This site on a DUF4440 domain-containing protein from Euryarchaeota poses a problem of mixed chemistry. Its strands and adjoining loops set greasy side chains among polar and charged ones, and a binder must cover the former without stranding the latter away from water. The binder here is a nanobody (VHH). Every structure and binding effect below is inferred by computation, and none has been observed.

Target sequence: MTLPGTPGPLATVLLAHEKARARAWKEKNTRALDVLLAPDFVEINALGRFSKKEVLKTLLPSLTLHEFIISDPRMVVASPDAAVLIYQCIEDITLKGQRIFGTFHVAAHYAKRENKWVLLVWQITPVSC

Starting nanobody: QVQLVESGGGLVQAGGSLRLSCAASGYTFSSYTMGWYRQAPGKERELVAGITSGDGKAYYADSVKGRFTISRDNAKNTVYLQMNSLKPEDTAVYYCAANDYLRGFISYWGQGTQVTVSS

Structure prediction before any mutation:
């Protein structure tokens, strides 16, 4: 019997990957982020659509992540090698000299490649009223 | 054009409690994600807790989880921070913040209220 609110083993692994991704952003650790992202990674956010190269070379240097607080994680399993982690978060950033925070929904699309889970698509959508 | 005014700070013994209030004025309080930040001497301002505009979902920094509770009262245009089991390391100026995503990610800040926790 699965207890309510307890994530399964894969959800726990992917949530740890999401926390590691956020830590890499906070520390501006390009190498750690590079390892987590698939070569064909895409990020979709309010500023647009960004390739892995654009994230590492343009977005990461221009944006400071101060805090990323995850809640209410849920997982959708597509196959033994593909899953989407869905969660809510508060993101606290500095962008172009402005300190901004907001509430968002995230879909983090993971695939298992060469026996390693890597992030394929990371999509973040602002919560509007 | 949003104004945020904090109150409820003060001196308290370790293990004690305080309740901070942040009264908002100006337009549309209910559309803002509200947050509490703190800044200790010599440190950068850090997010302590946040609360969404819609479903009222609360978020907490790890350092305060289980001890602090954020809430909002949209009828009174007020956000609260209940601070229990206070520690000397909670000593800081506490700031209320609001973010209006719809107006280009503009954040508004209060002037702050001092919280001092003596050992």
């Amino acid at each position: 019997m699965t207890l309510p609110g307890t994530p399964g083993p894969l959800a726990t692994v992917l949530l740890a990957h999401e926390k590691a991704r956020a830590r890499a952003w906070k520390e501006k650790n390009t190498r750690a982020l590079d390892v987590l992202l698939a070569p064909d990674f895409v990020e979709i956010n309010a500023l647009g659509r960004f390739s892995k190269k654009e994230v590492l070379k343009t977005l990461l240097p221009s944006l400071t992540l101060h805090e990323f607080i995850i809640s209410d994680p849920r997982m959708v399993v597509a196959s033994p090698d593909a899953a989407v982690l869905i969660y809510q978060c508060i993101e606290d950033i500095t962008l172009k000299g402005q300190r901004i925070f907001g509430t968002f929904h995230v879909a983090a699309h993971y695939a298992k490649r060469e026996n390693k889970w890597v992030l394929l698509v990371w999509q973040i959508t602002p919560v509007s009223c | 054009q949003v104004q945020l005014v904090e109150s409820g700070g003060g001196l308290v013994q370790a293990g004690g409690s305080l309740r901070l209030s942040c009264a908002a004025s100006g337009y549309t309080f209910s559309s803002y994600t509200m947050g509490w930040y703190r800044q200790a001497p010599g440190k950068e301002r850090e997010l302590v807790a946040g609360i969404t505009s819609g479903d009222g979902k609360a978020y907490y920094a790890d350092s305060v989880k289980g001890r602090f509770t954020i809430s909002r009262d949209n009828a009174k245009n007020t956000v609260y921070l209940q601070m229990n089991s206070l520690k000397p390391e909670d000593t800081a100026v506490y700031y209320c913040a609001a973010n209006d995503y719809l107006r280009g990610f503009i954040s508004y800040w209060g002037q702050g209220t001092q919280v001092t926790v003596s050992s």

Residues are numbered sequentially along each chain, without an antibody numbering scheme. Each design is compared with the baseline, the best design so far.

## Design 1: position 53

Problem: The starting nanobody cannot be placed reliably on the target, so its CDR2 residue Ser53 has no assignable contacts. Does p.Ser53Pro bring about stronger predicted binding?

Solution: Yes, much stronger, and this becomes the baseline. Pro53 rests against the target's Val127 and Ser128. Proline restricts the backbone and offers a compact nonpolar ring, so it may both shape the loop and suit the valine.

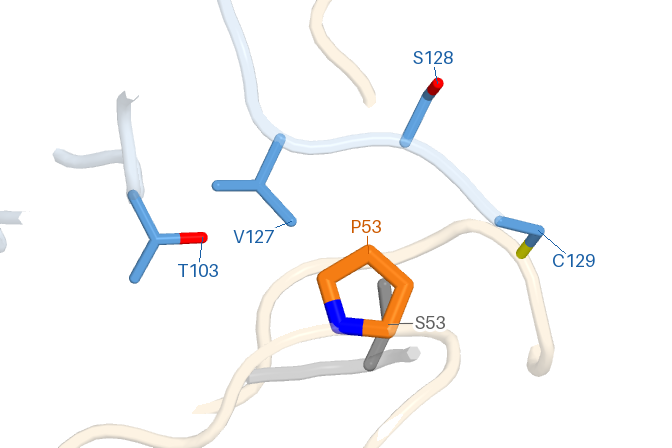
The p.Ser53Pro mutation near Val127 and Ser128, with the old side chain gray, the new one orange and target residues blue. The close-ups each come from a single predicted structure, whose polar contacts are dashed; the discussion ignores those that don't recur across predictions.

## Design 2: position 97

Problem: Ala97 in CDR3 lies against the target's Phe101. If the p.Ala97Phe variant were built, would it be expected to beat the baseline?

Solution: Probably not; it would fall far short. No dependable binding arrangement emerges. Two aromatic rings can pair well, but the likely obstacle is fitting a ring into space that suits a methyl group.

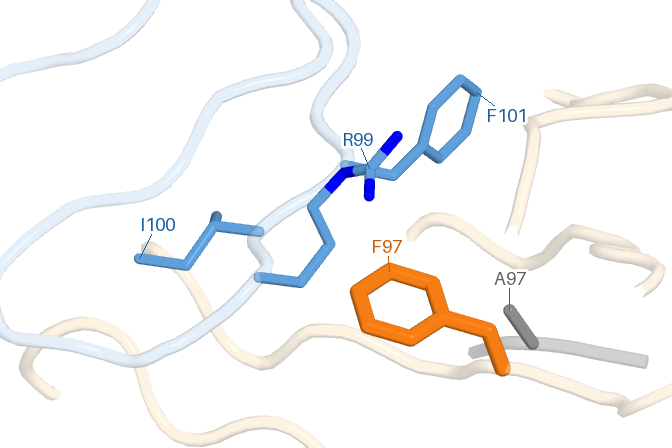
The p.Ala97Phe mutation beside target Arg99, Ile100 and Phe101.

## Design 3: position 52

Problem: Thr52 in CDR2 contacts the target's Thr103 and Val127. Up, down or flat: how does p.Thr52Leu affect predicted binding?

Solution: Down, sharply, and the nanobody's placement becomes uncertain. Leucine is longer and has no hydroxyl, which suggests that this spot needs something small, polar or both.

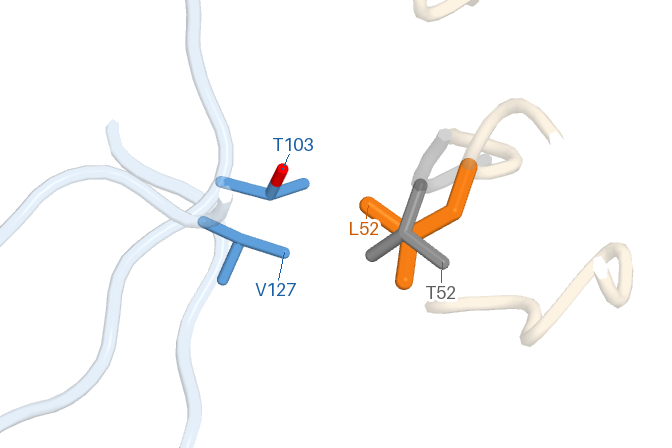
The p.Thr52Leu mutation with target Thr103 and Val127.

## Design 4: position 59

Problem: Tyr59 in CDR2 touches the target's Ile69, Ser71, Gln88, Cys89, Ile90 and Thr103, and hydrogen-bonds to Ser71 and the Cys89 backbone. Would p.Tyr59Trp be a step backward?

Solution: Yes, predicted binding worsens greatly, and no credible complex remains. Tryptophan is still aromatic, but its wider ring system probably fits poorly and cannot reproduce the hydrogen bonds of tyrosine's hydroxyl.

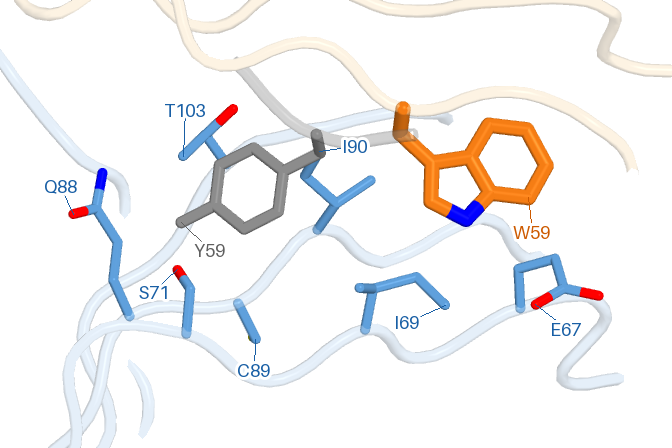
The p.Tyr59Trp mutation among target Ile69, Ser71, Cys89 and Ile90.

## Design 5: position 105

Problem: Phe105 in CDR3 leans on the target's Ala46 and Ile100. Might p.Phe105Leu make this nanobody a weaker binder?

Solution: Not weaker, just about equivalent in the prediction, so Phe105 stays. Leucine only grazes the target's Leu47, Leu95 and Ile100. Since the looser contact costs so little, the ring seems to contribute modestly.

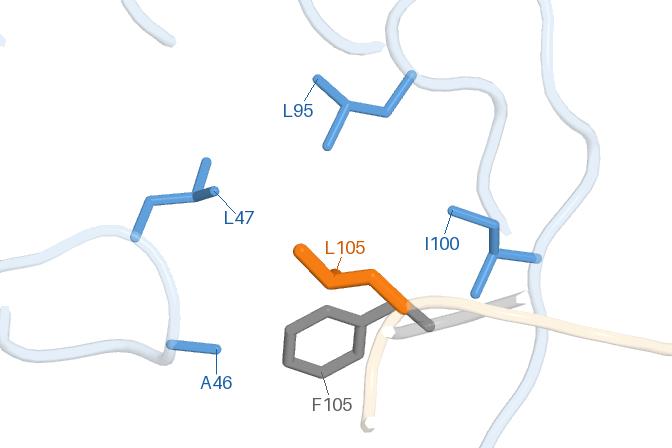
The p.Phe105Leu mutation near target Ala46, Leu47, Leu95 and Ile100.

## Design 6: position 59

Problem: Tyr59 spans the target's Ile69, Ile90 and their neighbours, with hydrogen bonds to Ser71 and the Cys89 backbone. Does p.Tyr59Val weaken binding?

Solution: Yes, binding is predicted to be far weaker, with no trustworthy pose. Valine is nonpolar but short, and its side chain cannot hydrogen-bond. Together with the tryptophan result, this suggests that the site needs tyrosine's particular shape and hydroxyl.

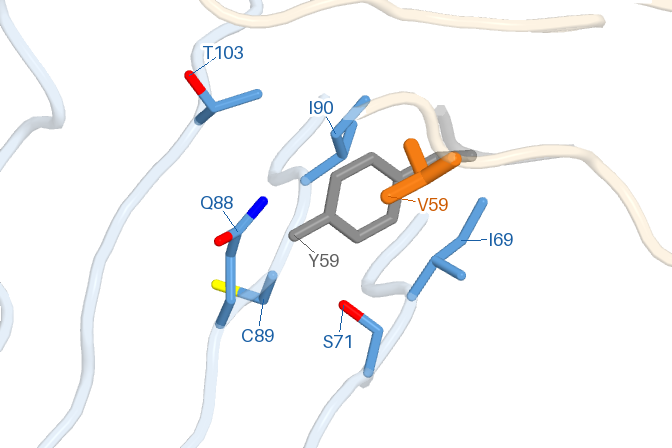
The p.Tyr59Val mutation facing target Ile69, Ser71, Cys89 and Ile90.

## Design 7: position 101

Problem: The nanobody's Tyr101, in CDR3, meets the target's Pro126. Does p.Tyr101Ile bring about stronger binding than the baseline's?

Solution: No; predicted binding roughly matches the baseline, which stands. Isoleucine touches the target's Phe104 and Pro126. The nanobody's Leu102 also reaches Pro126, while its Lys57 loses contact with target Asp72. These shifts may cancel, or none may matter much.

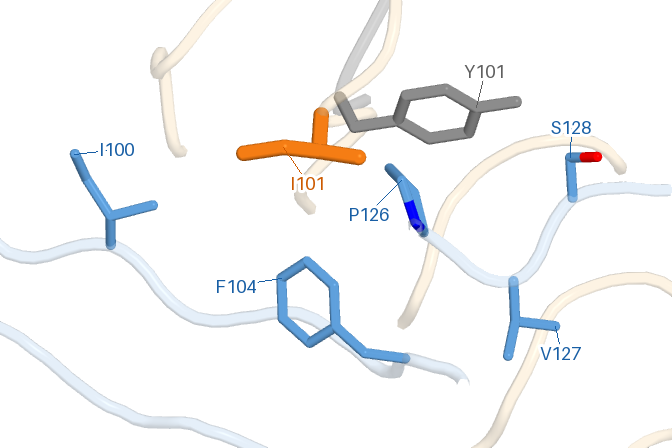
The p.Tyr101Ile mutation beside target Phe104 and Pro126.

## Design 8: position 106

Problem: Ile106 in CDR3 makes no lasting contact with the target. Would the p.Ile106Thr variant, if built, beat the baseline?

Solution: Most likely, yes: it is predicted to bind better and becomes the baseline. Threonine makes no lasting contact either, so the contacts do not explain the gain. A more polar side chain of similar branching might suit the loop's shape or its exposure to water.

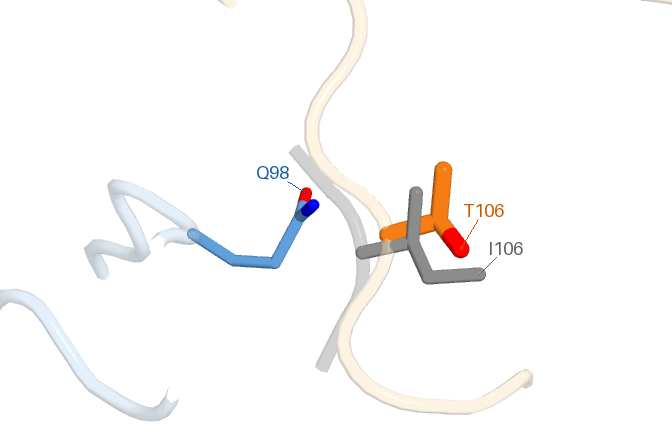
The p.Ile106Thr mutation, shown with target Gln98.

## Design 9: position 101

Problem: In the current baseline, Tyr101 touches the target's Ile100, Phe104 and Pro126. Up, down or flat: what does p.Tyr101Phe do to predicted binding?

Solution: Flat, and tyrosine is retained. Phenylalanine keeps those contacts and adds the target's Gly102. The mutation removes only the hydroxyl, which therefore appears dispensable here.

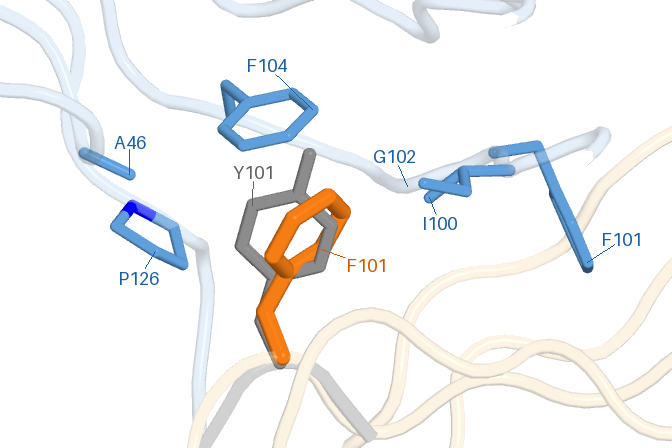
The p.Tyr101Phe mutation among target Ile100, Gly102, Phe104 and Pro126.

## Design 10: position 52

Problem: Thr52 still sits against the target's Thr103 and Val127. Would p.Thr52Ser be a step backward?

Solution: No, it is a predicted step forward, and it joins the baseline. Serine keeps the Thr103 contact and gives up Val127. Shedding a methyl while keeping the hydroxyl may relieve crowding, which would also fit leucine's poor showing.

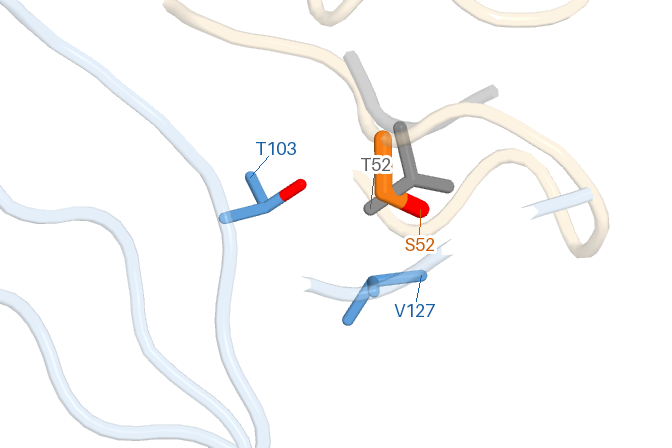
The p.Thr52Ser mutation next to target Thr103 and Val127.

## Design 11: position 101

Problem: The ring of Tyr101 lies along the target's Ile100, Phe104 and Pro126. Might p.Tyr101Ser leave the nanobody a weaker binder?

Solution: Not weaker, just comparable as modelled, and the baseline is unchanged. Serine touches only Pro126, while the nanobody's Leu102 picks up target Ser128. With aromatic, aliphatic and small polar residues all faring alike, this side chain probably supplies little of the binding.

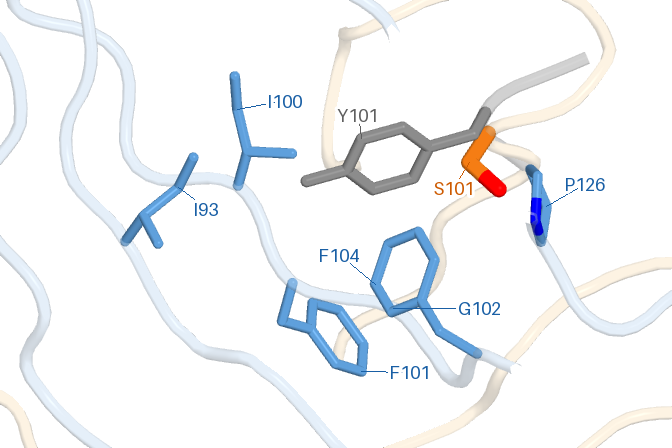
The p.Tyr101Ser mutation near target Ile100, Phe104 and Pro126.

## Design 12: position 52

Problem: Ser52 contacts the target's Thr103. Does p.Ser52Tyr make the nanobody a weaker binder?

Solution: Yes, far weaker by prediction, and it no longer settles into a reliable position. Tyrosine has a hydroxyl but carries it beyond a large ring. As with leucine, bulk is the likely trouble.

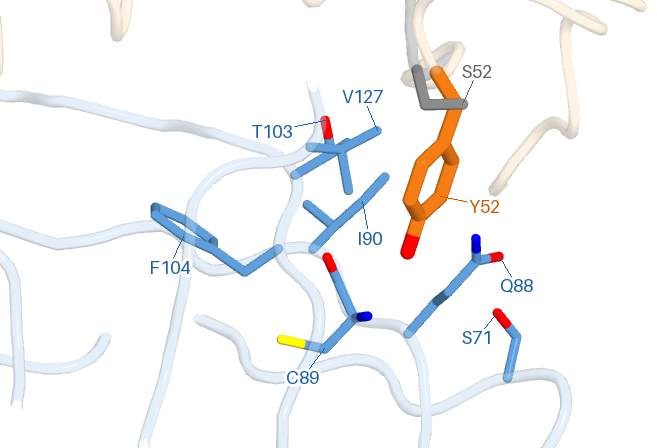
The p.Ser52Tyr mutation with target Ile90, Thr103 and Val127.

## Design 13: position 50

Problem: Gly50 in CDR2 just brushes the target's Ile90. Does p.Gly50Glu bring about stronger binding?

Solution: No, predicted binding weakens severely, and the modelled complex becomes unreliable. Glutamate probably forces both bulk and a poorly hydrated charge against the nonpolar isoleucine. This one mutation cannot separate the two effects.

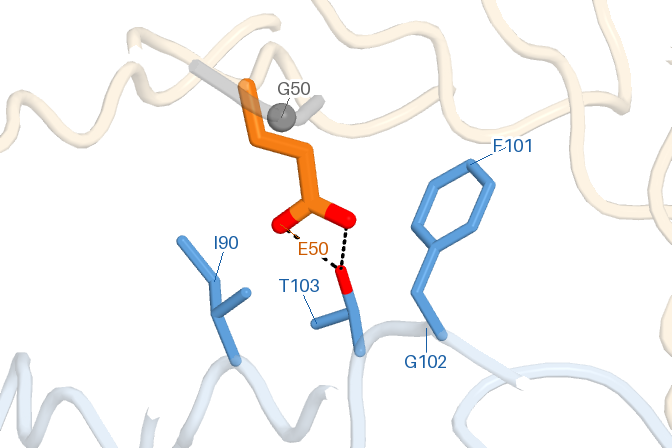
The p.Gly50Glu mutation near target Ile90, Phe101 and Thr103.

## Design 14: position 52

Problem: Ser52 rests against the target's Thr103, just before the nanobody's Pro53. If built, would the p.Ser52Pro variant be expected to beat the baseline?

Solution: Probably not; it would trail far behind, with no convincing placement on the target. Proline is compact, but it removes both the hydroxyl and the backbone NH, and consecutive prolines may distort CDR2. Small size alone seems insufficient.

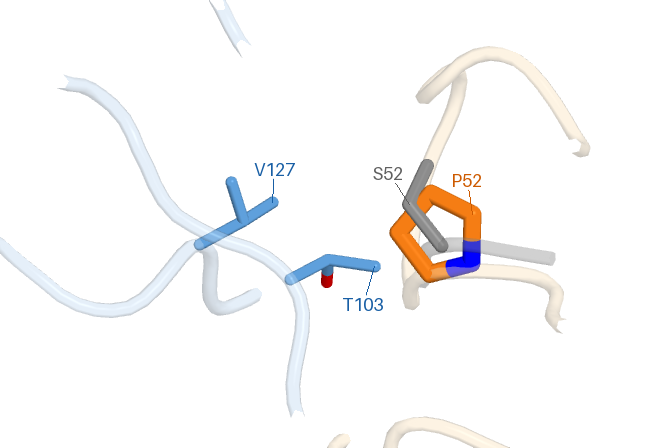
The p.Ser52Pro mutation beside target Thr103 and Val127.

## Design 15: position 53

Problem: Pro53 nestles against the target's Val127 and Ser128. Up, down or flat: how does p.Pro53His affect predicted binding?

Solution: Down, steeply, so proline stays. Histidine touches the target's Val127, Ser128 and Cys129, and hydrogen-bonds to the Val127 backbone. However, the nanobody's Thr33 loses contact with target Thr103, and Tyr59 loses its hydrogen bond to the Cys89 backbone. Proline may hold CDR2 in a shape that neither serine nor histidine maintains, and new local contacts do not make up for that.

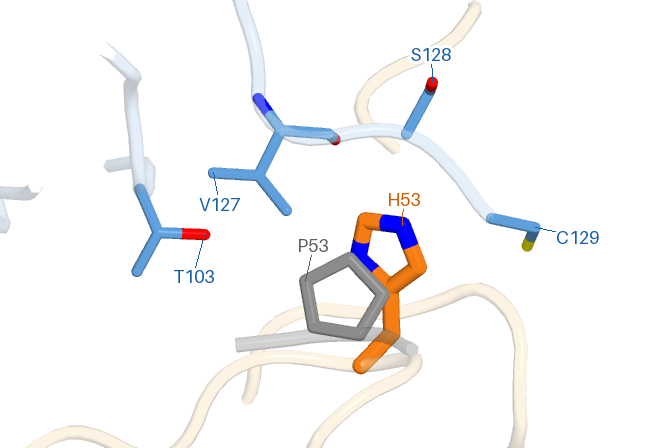
The p.Pro53His mutation alongside target Val127, Ser128 and Cys129.

## What the target wants

The best design overall is design 10, which carries p.Thr52Ser, p.Ser53Pro and p.Ile106Thr. It is predicted to bind far better than the starting nanobody, through a confidently modelled interface.

Final nanobody: QVQLVESGGGLVQAGGSLRLSCAASGYTFSSYTMGWYRQAPGKERELVAGISPGDGKAYYADSVKGRFTISRDNAKNTVYLQMNSLKPEDTAVYYCAANDYLRGFTSYWGQGTQVTVSS

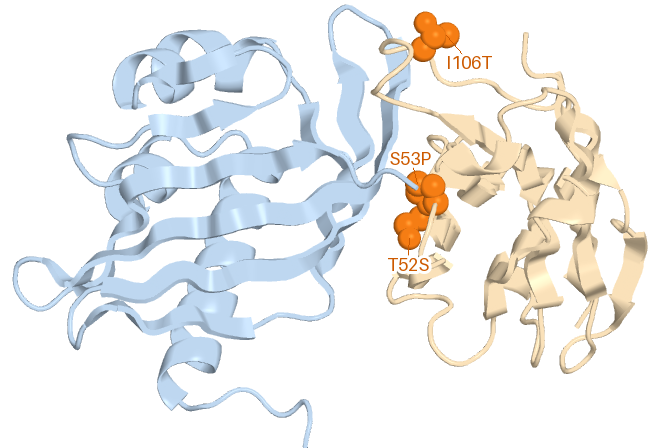
The whole final complex, with the target pale blue, the nanobody pale orange and the side chains that differ from the start as orange spheres.

The predictions favor a precisely fitted CDR2. That means tyrosine at 59 to cover the target's Ile69 and Ile90 and hydrogen-bond to Ser71 and the Cys89 backbone, proline at 53 against Val127 and Ser128, and a small serine at 52 against Thr103. They also favor keeping glycine at 50.

The target's Phe101 is a second hub, surrounded by the nanobody's Thr33, Tyr37, Ala97, Asn99 and Ser107. Of these only position 97 is tested, and it prefers alanine to phenylalanine. Other modelled links, also untested, include hydrogen bonds from Thr33 to target Thr103 and from framework Tyr37 to target Asp92, and a salt bridge from Lys57 to target Asp72. Framework Arg45, Leu47 and Trp109 extend the interface.

Elsewhere in CDR3, the predictions allow varied side chains at 101, accept leucine at 105 and favor threonine over isoleucine at 106. They argue against bulk at 52 or 97, glutamate at 50, proline at 52, and giving up Pro53 or Tyr59, even when a replacement makes more contacts of its own.